# Substitutions in an antibody Fv against a Vibrio UPF0145 protein

The starting design was an antibody Fv that sat across a strand of its target, the Vibrio UPF0145 protein BCT11_17495, and reached the neighbouring helices and loops. All structures and binding effects described here were computed, not measured.

Target: MNLEKILMSTTNSIIDGFYIAENKGIVTSSVVSGTNIFRDVFAGFRDVIGGKSQSYTNKIEEIKLEALEGLKTQAIDKSCNAILGVSIDVDEISGGGKSMLMVTAVGTAVVAKSRS

Starting design: VH: DVQLQESGPSLVKPSQTLSLTCSVTGDKVSIHMWSWIRKFPGNRLEYMGYVDIFDETGYNPSLKSRISITRDTSKNQYYLDLNSVTTEDTATYYCANLLQEYWGQGTLVTVSA VL: DIVLTQSPATLSVTPGNSVSLSCRASQSVSTYLHWYQQKSHESPRLLIKAASTRASGIPSRFSGSGSGTDFTLSINSVETEDFGMYFCQQDYSSLDTFGGGTKLEIK

A model of the two together, with the target as the first chain:
């Protein structure tokens, strides 16, 4: 299986010249990442992140990519080649003294076929 | 589901280096903070140290000159090295992700001649 | 380092009675104090997080209170499966520490 060949779109449209042959329903993926560092960020302690803001941005983007890869895996399990209507949400999960980042991705897995 | 599994020797001679591996399945080592904790025969727990998402470490001062925690994100593993062990290092060693509430089963390491 | 002192070291109780376990920190840890249970031959299990919040799946007979330096774990109507070791742990500082533990045993 080649995860890089799964087409992903935030819209419900595919590329011109293709149609949705099958709609295989909703696929979801959630990734939770935790470190004591997120606790300080979500609590608003700016001096912890001032010198590391690019590193934090890069790590958050890594977590988003992991969630998207999870969607692709579900689409492949359904024998789909595309995911439409993709949405990504990033949320803090807090419970007392712990803080974690949850990234949730959702979309609709479809089989897209060429018209010609 | 997430699993943490310790592996390594169960018997180490004094003055040698104790080396343990934590193998992680079901989650990514690269995006979490990971810890080593040990339980001594008297049922006391000691937090040994951590490696974080930026590959930075923090160590218990009582171990600082002897301990190294590292990770290999391509193998999805992280490691404990404890140098110059004595019989007082006999303990059950746990790998853990305390924030996600995951613990390994623990592995007993005996240090004896 | 933040030292956590647990008392008593051993607590004997008849099932059905209630108990309280104490944890005192050498300096304030705010509410970043957590309670674990460890039974023989098992890994520690989180009971209470952030001083007072029960972890998922923990019975309501367990409760926690306190902030700053003085913390309490309460077990209302102790059941036979509750016997074992109890530890407090702080993650306020960059380096976590555990308390010395309280053994809860049948009287």
């Amino acid at each position: 299986m080649n995860l890089e060949k799964i087409l992903m779109s935030t819209t419900n449209s595919i590329i011109d010249g293709f149609y949705i042959a099958e709609n295989k329903g909703i696929v979801t993926s959630s990734v939770v990442s935790g470190t004591n560092i997120f606790r300080d960020v979500f609590a608003g302690f700016r001096d912890v992140i001032g010198g590391k803001s690019q590193s934090y941005t890069n790590k958050i983007e890594e977590i988003k990519l992991e969630a998207l890869e999870g969607l692709k895996t579900q689409a492949i399990d359904k024998s789909c080649n595309a995911i439409l209507g993709v949405s990504i949400d990033v949320d803090e999960i807090s419970g007392g003294g712990k803080s974690m980042l949850m990234v949730t991705a959702v979309g609709t897995a479809v089989v897209a076929k060429s018209r010609s | 589901d997430v699993q943490l599994q310790e592996s390594g020797p169960s018997l180490v001679k004094p003055s040698q280096t104790l080396s343990l591996t934590c193998s992680v399945t079901g989650d990514k080592v690269s995006i979490h903070m990971w810890s080593w904790i040990r339980k001594f025969p008297g049922n006391r727990l000691e937090y040994m140290g951590y490696v974080d998402i930026f590959d930075e470490t923090g160590y218990n001062p009582s171990l600082k000159s002897r301990i190294s925690i590292t990770r290999d994100t391509s193998k999805n593993q992280y490691y404990l090295d404890l140098n110059s062990v004595t019989t007082e290092d006999t303990a059950t060693y746990y790998c853990a992700n305390l924030l996600q509430e995951y613990w390994g089963q623990g592995t007993l390491v005996t240090v004896s001649a | 380092d933040i030292v956590l002192t647990q008392s008593p070291a051993t607590l004997s109780v008849t099932p059905g009675n209630s108990v309280s376990l104490s944890c005192r920190a050498s300096q304030s840890v705010s509410t970043y104090l957590h309670w674990y249970q460890q039974k023989s031959h098992e890994s520690p299990r989180l009971l209470i997080k952030a001083a007072s919040t029960r972890a998922s799946g923990i019975p309501s007979r367990f409760s926690g209170s306190g902030s700053g330096t003085d913390f309490t774990l309460s077990i209302n109507s102790v059941e036979t499966e509750d016997f074992g070791m109890y530890f407090c742990q702080q993650d306020y500082s960059s380096l976590d520490t555990f308390g010395g533990g309280t053994k809860l045993e049948i009287k």

Numbering is sequential along each chain. Binder residues are marked VH or VL, and unmarked residues belong to the target.

VH residues 31 to 33 hydrogen-bonded along the strand running from Val32 to Thr35. VH Ile53 and VH Phe54 lay against the helices, while VH Leu99 and the VL loops met the stretch from Gly96 to Lys98.

## VH glutamine 100 to asparagine, VL alanine 55 to valine

VH Gln100 rested against Val32, and VL Ala55 had no consistent contact. According to the prediction, this mutant held the target less well, so the starting design remained the baseline. It could not be placed reliably. The shorter amide may have fallen short of Val32, though an indirect effect of the valine was also possible.

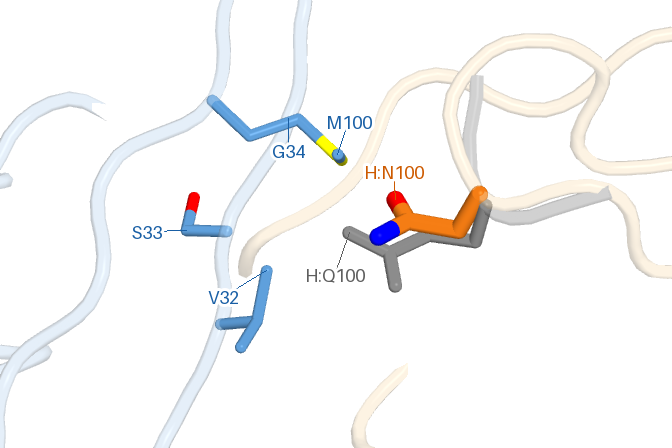
VH glutamine 100 to asparagine, overlaid on the earlier pose near Val32 and Met100, with the old side chain gray, the new one orange and target residues blue. These views use one predicted model apiece and draw its polar contacts as dashes; the text counts only contacts that most of the models share.

## VH serine 30 to threonine, VH glutamate 56 to leucine

VH Ser30 hydrogen-bonded to Glu62 and, through its backbone, to Lys59. VH Glu56 formed a salt bridge with Lys52. The pair was predicted to underperform the baseline and was dropped. No dependable pose emerged, but leucine cannot form a salt bridge, which was one plausible cost.

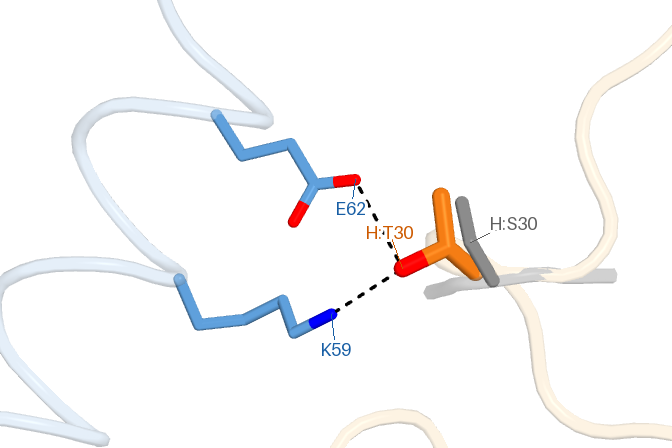
VH serine 30 to threonine, beside Lys59 and Glu62.

## VH phenylalanine 54 to tyrosine, VL tyrosine 92 to lysine

VH Phe54 nestled against Ile37, Ser55 and Tyr56, while VL Tyr92 grazed Arg39. The modelled grip loosened, and the baseline stood. The mutant's position was uncertain. A hydroxyl may have suited that largely hydrophobic patch poorly, or the lysine may have been repelled by Arg39.

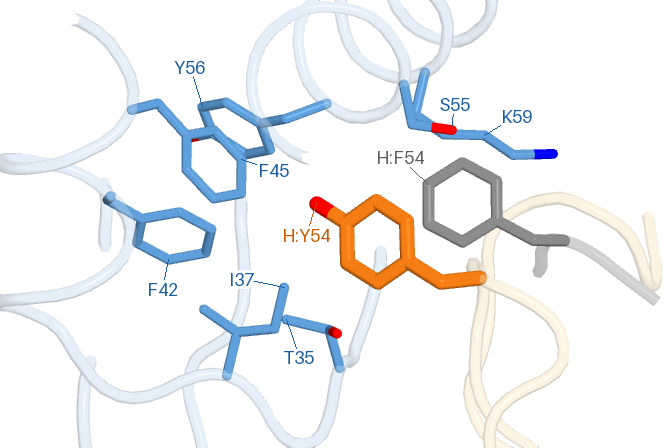
VH phenylalanine 54 to tyrosine, among Ile37, Ser55 and Tyr56.

## VH leucine 98 to valine, VH leucine 99 to valine

VH Leu98 made a backbone hydrogen bond to Lys98, and VH Leu99 touched Gly34, Thr35 and Lys98. This mutant was expected to bind less avidly than the baseline and was set aside. Its contacts could not be assigned, but valine at VH 99 may have been too short to cover the strand.

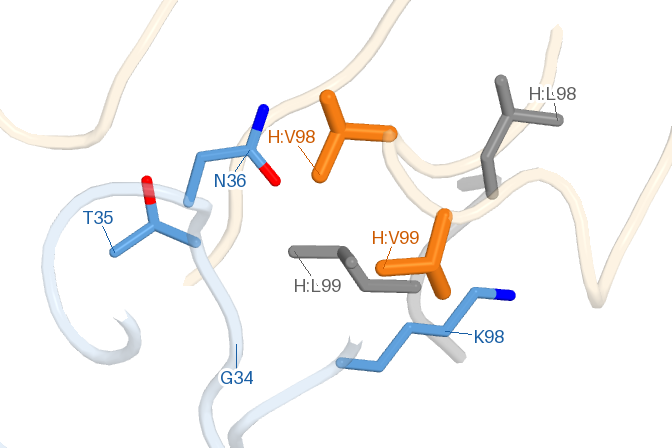
VH leucines 98 and 99 to valine, overlaid on the earlier pose near Gly34, Thr35 and Lys98.

## VH isoleucine 31 to leucine, VH methionine 33 to aspartate

VH Ile31 touched Ser33, Glu62 and Ile63. VH Met33 paired its backbone with that of Gly34 and leaned on Thr35. Predicted binding was enhanced, and this mutant became the baseline.

VH Leu31 kept its hold on Ser33 and added a main-chain hydrogen bond with Gly34. VH Asp33 retained the methionine's contacts and also hydrogen-bonded to Thr35 and the Asn36 backbone. Elsewhere, VL Lys49 reached Gly96. Fuller hydrogen bonding along the strand probably explained the gain, though neither substitution was tested alone.

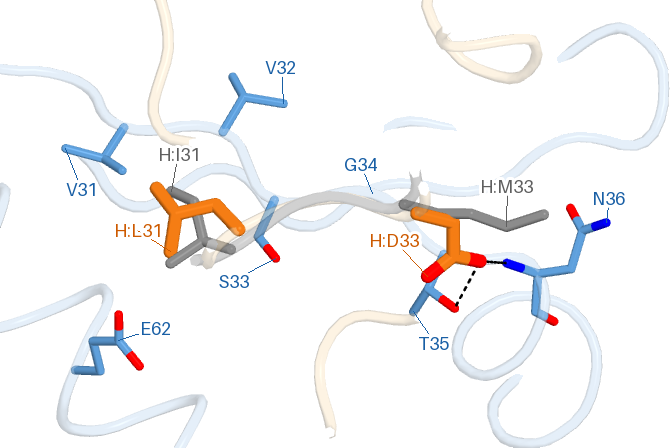
VH isoleucine 31 to leucine and VH methionine 33 to aspartate, along Val31 to Asn36.

## VH histidine 32 to tyrosine, VH leucine 99 to isoleucine

VH His32 hydrogen-bonded to the Val32 and Gly34 backbones and lay against Val32 and Ser33. VH Leu99 still touched Gly34, Thr35 and Lys98. The prediction had this mutant holding the target better, and both substitutions were carried forward.

VH Tyr32 kept the bond to Val32 and covered Val32 through Gly34, while VH Ile99 exchanged Lys98 for Met100. Lys98 gained a hydrogen bond with the VH Leu98 backbone and a salt bridge with VH Glu101, although VH Ser30 lost its bond to Glu62. The larger ring and differently branched chain probably fitted the strand more closely.

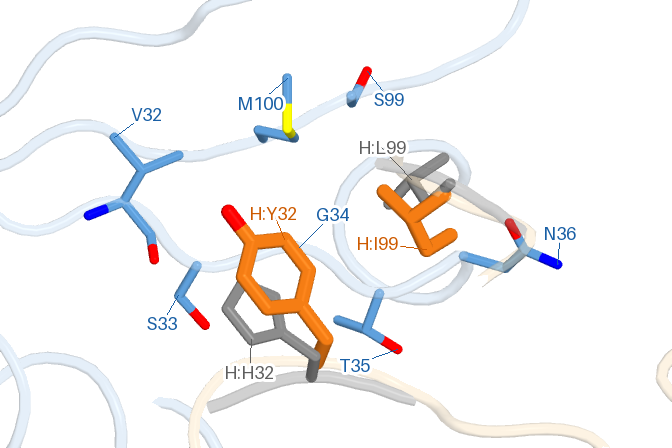
VH histidine 32 to tyrosine and VH leucine 99 to isoleucine, with Val32, Gly34, Thr35 and Met100.

## VL aspartate 91 to methionine, VL tyrosine 92 to phenylalanine

VL Asp91 formed salt bridges with Arg39 and Lys98 and a backbone hydrogen bond to Arg39, which VL Tyr92 only brushed. In the calculation, the pair roughly matched the baseline and was not retained. Both salt bridges vanished, and both new residues bonded to Arg39 through their backbones. Either the bridges contributed little or the added bond compensated.

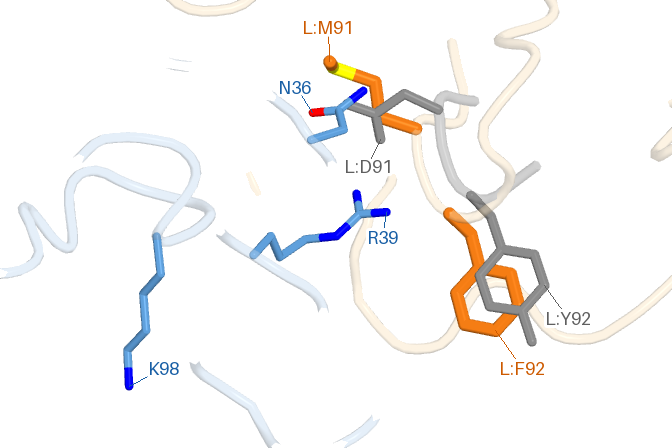
VL aspartate 91 to methionine and VL tyrosine 92 to phenylalanine, near Arg39 and Lys98.

## VH isoleucine 53 to leucine, VH leucine 98 to histidine

VH Ile53 sat among Thr35, Phe38 and Lys59, and the VH Leu98 backbone bonded to Lys98. The predicted grip loosened sharply, and the mutant was discarded. With no trustworthy pose, the cause stayed open. Leucine may have misfitted a site that suited isoleucine, or histidine may have disturbed CDR-H3.

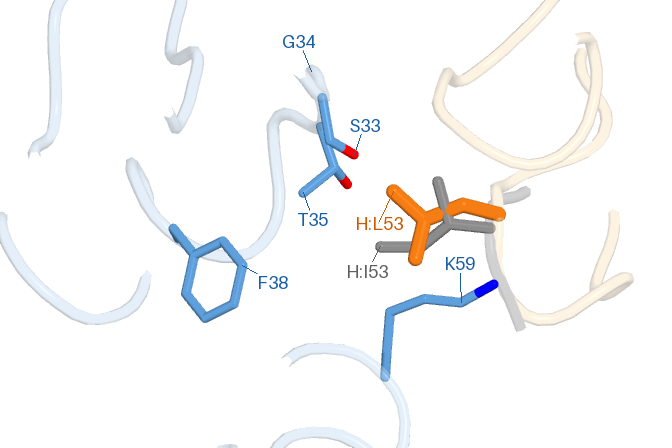
VH isoleucine 53 to leucine, beside Thr35, Phe38 and Lys59.

## VH lysine 28 to arginine, VL tyrosine 32 to arginine

VH Lys28 lay against Glu66 in a salt bridge, and VL Tyr32 touched Arg39 and Gly97. The mutant was predicted to bind less avidly, leaving the baseline unchanged. VH Arg28 kept the bridge but lost the packing. VL Arg32 gained a bond to the Gly97 backbone but put positive charge beside Arg39, a likely penalty.

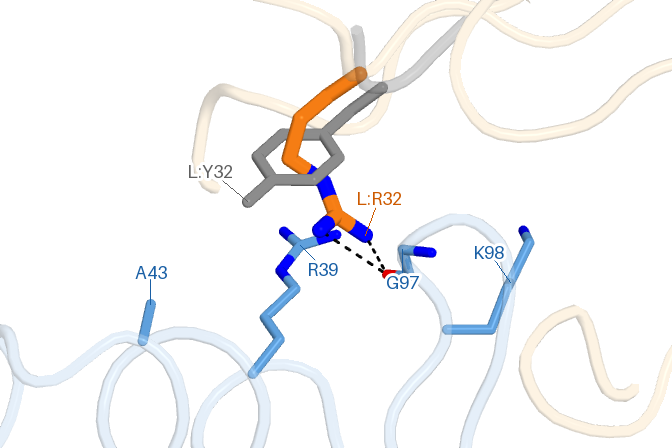
VL tyrosine 32 to arginine, near Arg39 and Gly97.

## VH isoleucine 99 to glycine, VL alanine 50 to aspartate

VH Ile99 covered Gly34, Thr35 and Met100, while VL Ala50 touched Gly96. Computed binding was diminished, and neither substitution was kept. VL Asp50 added a bond to the Gly97 backbone, but VH Gly99 merely skimmed Lys98. Neighbouring contacts also went, including the main-chain bond between VH Asp33 and Gly34, suggesting that the isoleucine had supported the interface around it.

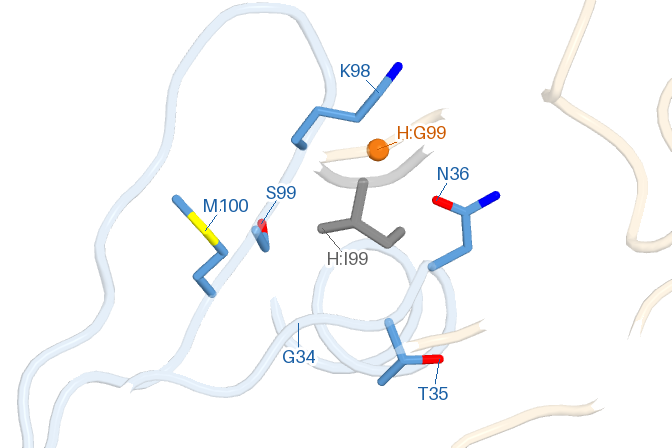
VH isoleucine 99 to glycine, with Gly34, Thr35, Lys98 and Met100.

## VH aspartate 52 to leucine, VL aspartate 91 to tyrosine

VH Asp52 scarcely reached Ile37, and VL Asp91 paired with Arg39 and Lys98. By the prediction, this mutant held the target less well and went no further. VH Leu52 settled against Ile37 and VL Tyr91 engaged Gly96 and Gly97, but the salt bridges disappeared. VH Phe54 also lost Ser55, and VL Lys49 lost Gly96. Since losing those bridges had been tolerated earlier, the added bulk may have mattered more.

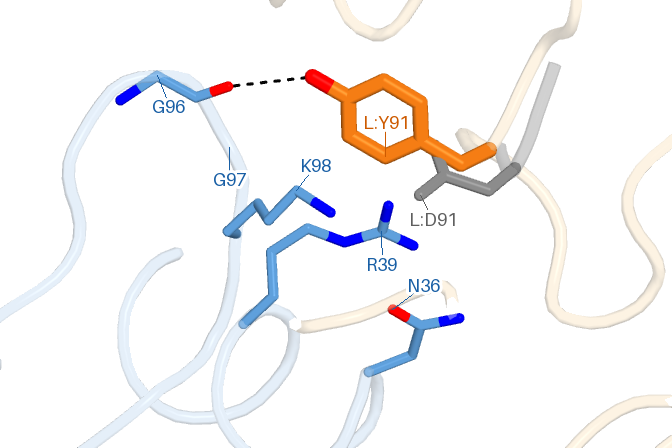
VL aspartate 91 to tyrosine, among Arg39, Gly96, Gly97 and Lys98.

## VH phenylalanine 54 to leucine, VH glutamine 100 to arginine

VH Phe54 contacted Ile37, Ser55 and Tyr56, while VH Gln100 now only grazed Met100. The pair was predicted to outperform the baseline and replaced it. VH Leu54 kept the ring's partners and added Lys59, and VH Arg100 lay against Met100. VH Glu56 gained packing against Lys52, while VH Tyr32 lost its packing against Val32. The smaller leucine may have seated better on the helices, and arginine's long chain may have offered Met100 more surface.

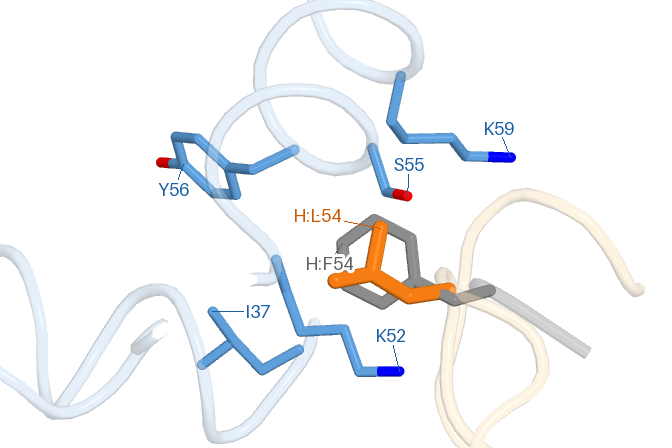
VH phenylalanine 54 to leucine, with Ile37, Ser55, Tyr56 and Lys59.

## VH lysine 28 to methionine, VL lysine 49 to threonine

VH Lys28 still paired with Glu66, and the framework residue VL Lys49 touched Gly96. The computed grip slackened, so both lysines stayed. VH Met28 touched Glu66 without a salt bridge, while VL Thr49 added a bond to the Gly96 backbone. The lost charge pair plausibly outweighed that gain.

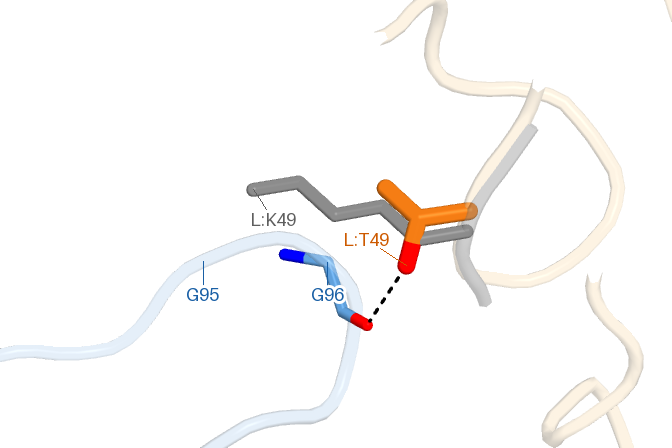
VL lysine 49 to threonine, beside Gly95 and Gly96.

## VH aspartate 33 to phenylalanine, VH isoleucine 99 to tyrosine

VH Asp33 hydrogen-bonded to Gly34, Thr35 and Asn36, and VH Ile99 covered Gly34, Thr35 and Met100. This mutant was expected to bind far less avidly than the baseline and was dropped. It had no reliable placement. The rings probably crowded the strand, and phenylalanine could not replace the carboxylate's hydrogen bonds.

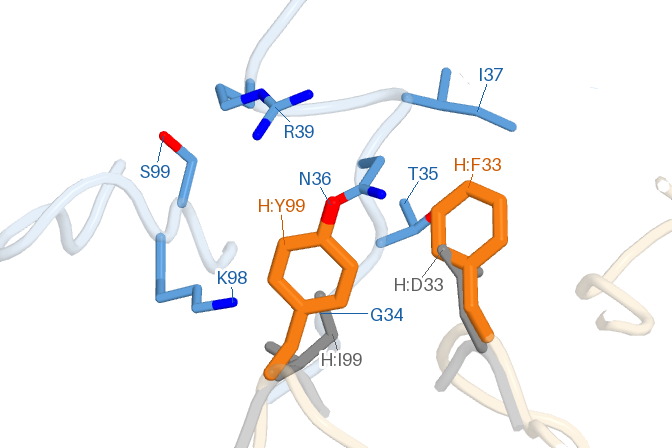
VH aspartate 33 to phenylalanine and VH isoleucine 99 to tyrosine, overlaid on the earlier pose near Gly34, Thr35 and Asn36.

## VH aspartate 33 to glutamate, VH leucine 54 to phenylalanine

VH Asp33 held Gly34 through Asn36, while VH Leu54 touched Ile37, Ser55, Tyr56 and Lys59. Predicted binding was greatly diminished, and the baseline stood. VH Glu33 kept the aspartate's contacts and added a bond to Asn36, while VH Phe54 lacked the Ile37 contact. These changes did not explain so large a fall. Phenylalanine had served in earlier baselines, so strain from the longer glutamate was a reasonable but unproven suspect.

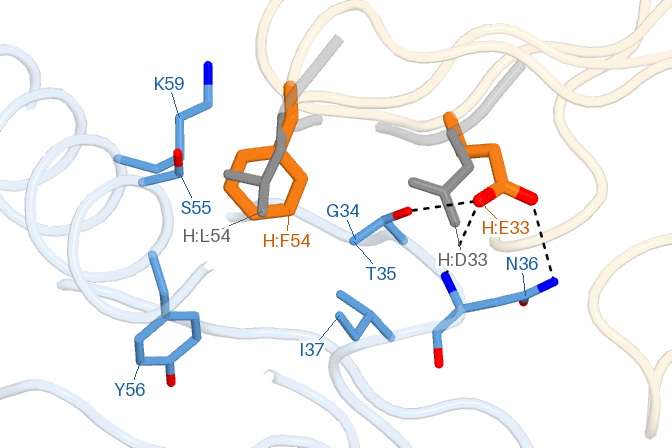
VH aspartate 33 to glutamate and VH leucine 54 to phenylalanine, with Thr35, Asn36, Ile37 and Tyr56.

## The resulting design and the target's preferences

The best design carried VH Leu31, VH Tyr32, VH Asp33, VH Leu54, VH Ile99 and VH Arg100, with VL unchanged. It was predicted to bind far better than the start, through a confidently modelled interface.

Final design: VH: DVQLQESGPSLVKPSQTLSLTCSVTGDKVSLYDWSWIRKFPGNRLEYMGYVDILDETGYNPSLKSRISITRDTSKNQYYLDLNSVTTEDTATYYCANLIREYWGQGTLVTVSA VL: DIVLTQSPATLSVTPGNSVSLSCRASQSVSTYLHWYQQKSHESPRLLIKAASTRASGIPSRFSGSGSGTDFTLSINSVETEDFGMYFCQQDYSSLDTFGGGTKLEIK

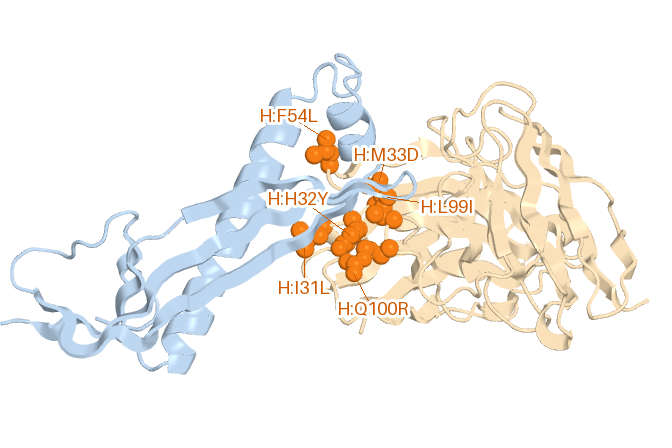
The final complex, with the target pale blue, the binder pale orange and side chains that differ from the start as orange spheres.

Because substitutions came in pairs, preferences at single positions remain inferences. The predictions favored close hydrogen bonding along Val32 to Asn36, with leucine at VH 31, tyrosine at VH 32 and a short carboxylate at VH 33. Around that core they favored medium-sized aliphatic side chains, with VH Ile53 and VH Leu54 on the helices and VH Ile99 over Gly34, plus the long VH Arg100 against Met100. At the rim, they favored keeping VH Lys28 paired with Glu66 and VH Glu56 with Lys52, whereas the salt bridges of VL Asp91 appeared replaceable.

They argued against glutamate or phenylalanine at VH 33, smaller or aromatic residues at VH 99, added bulk at VH 52 and VL 91 together, and positive charge near Arg39.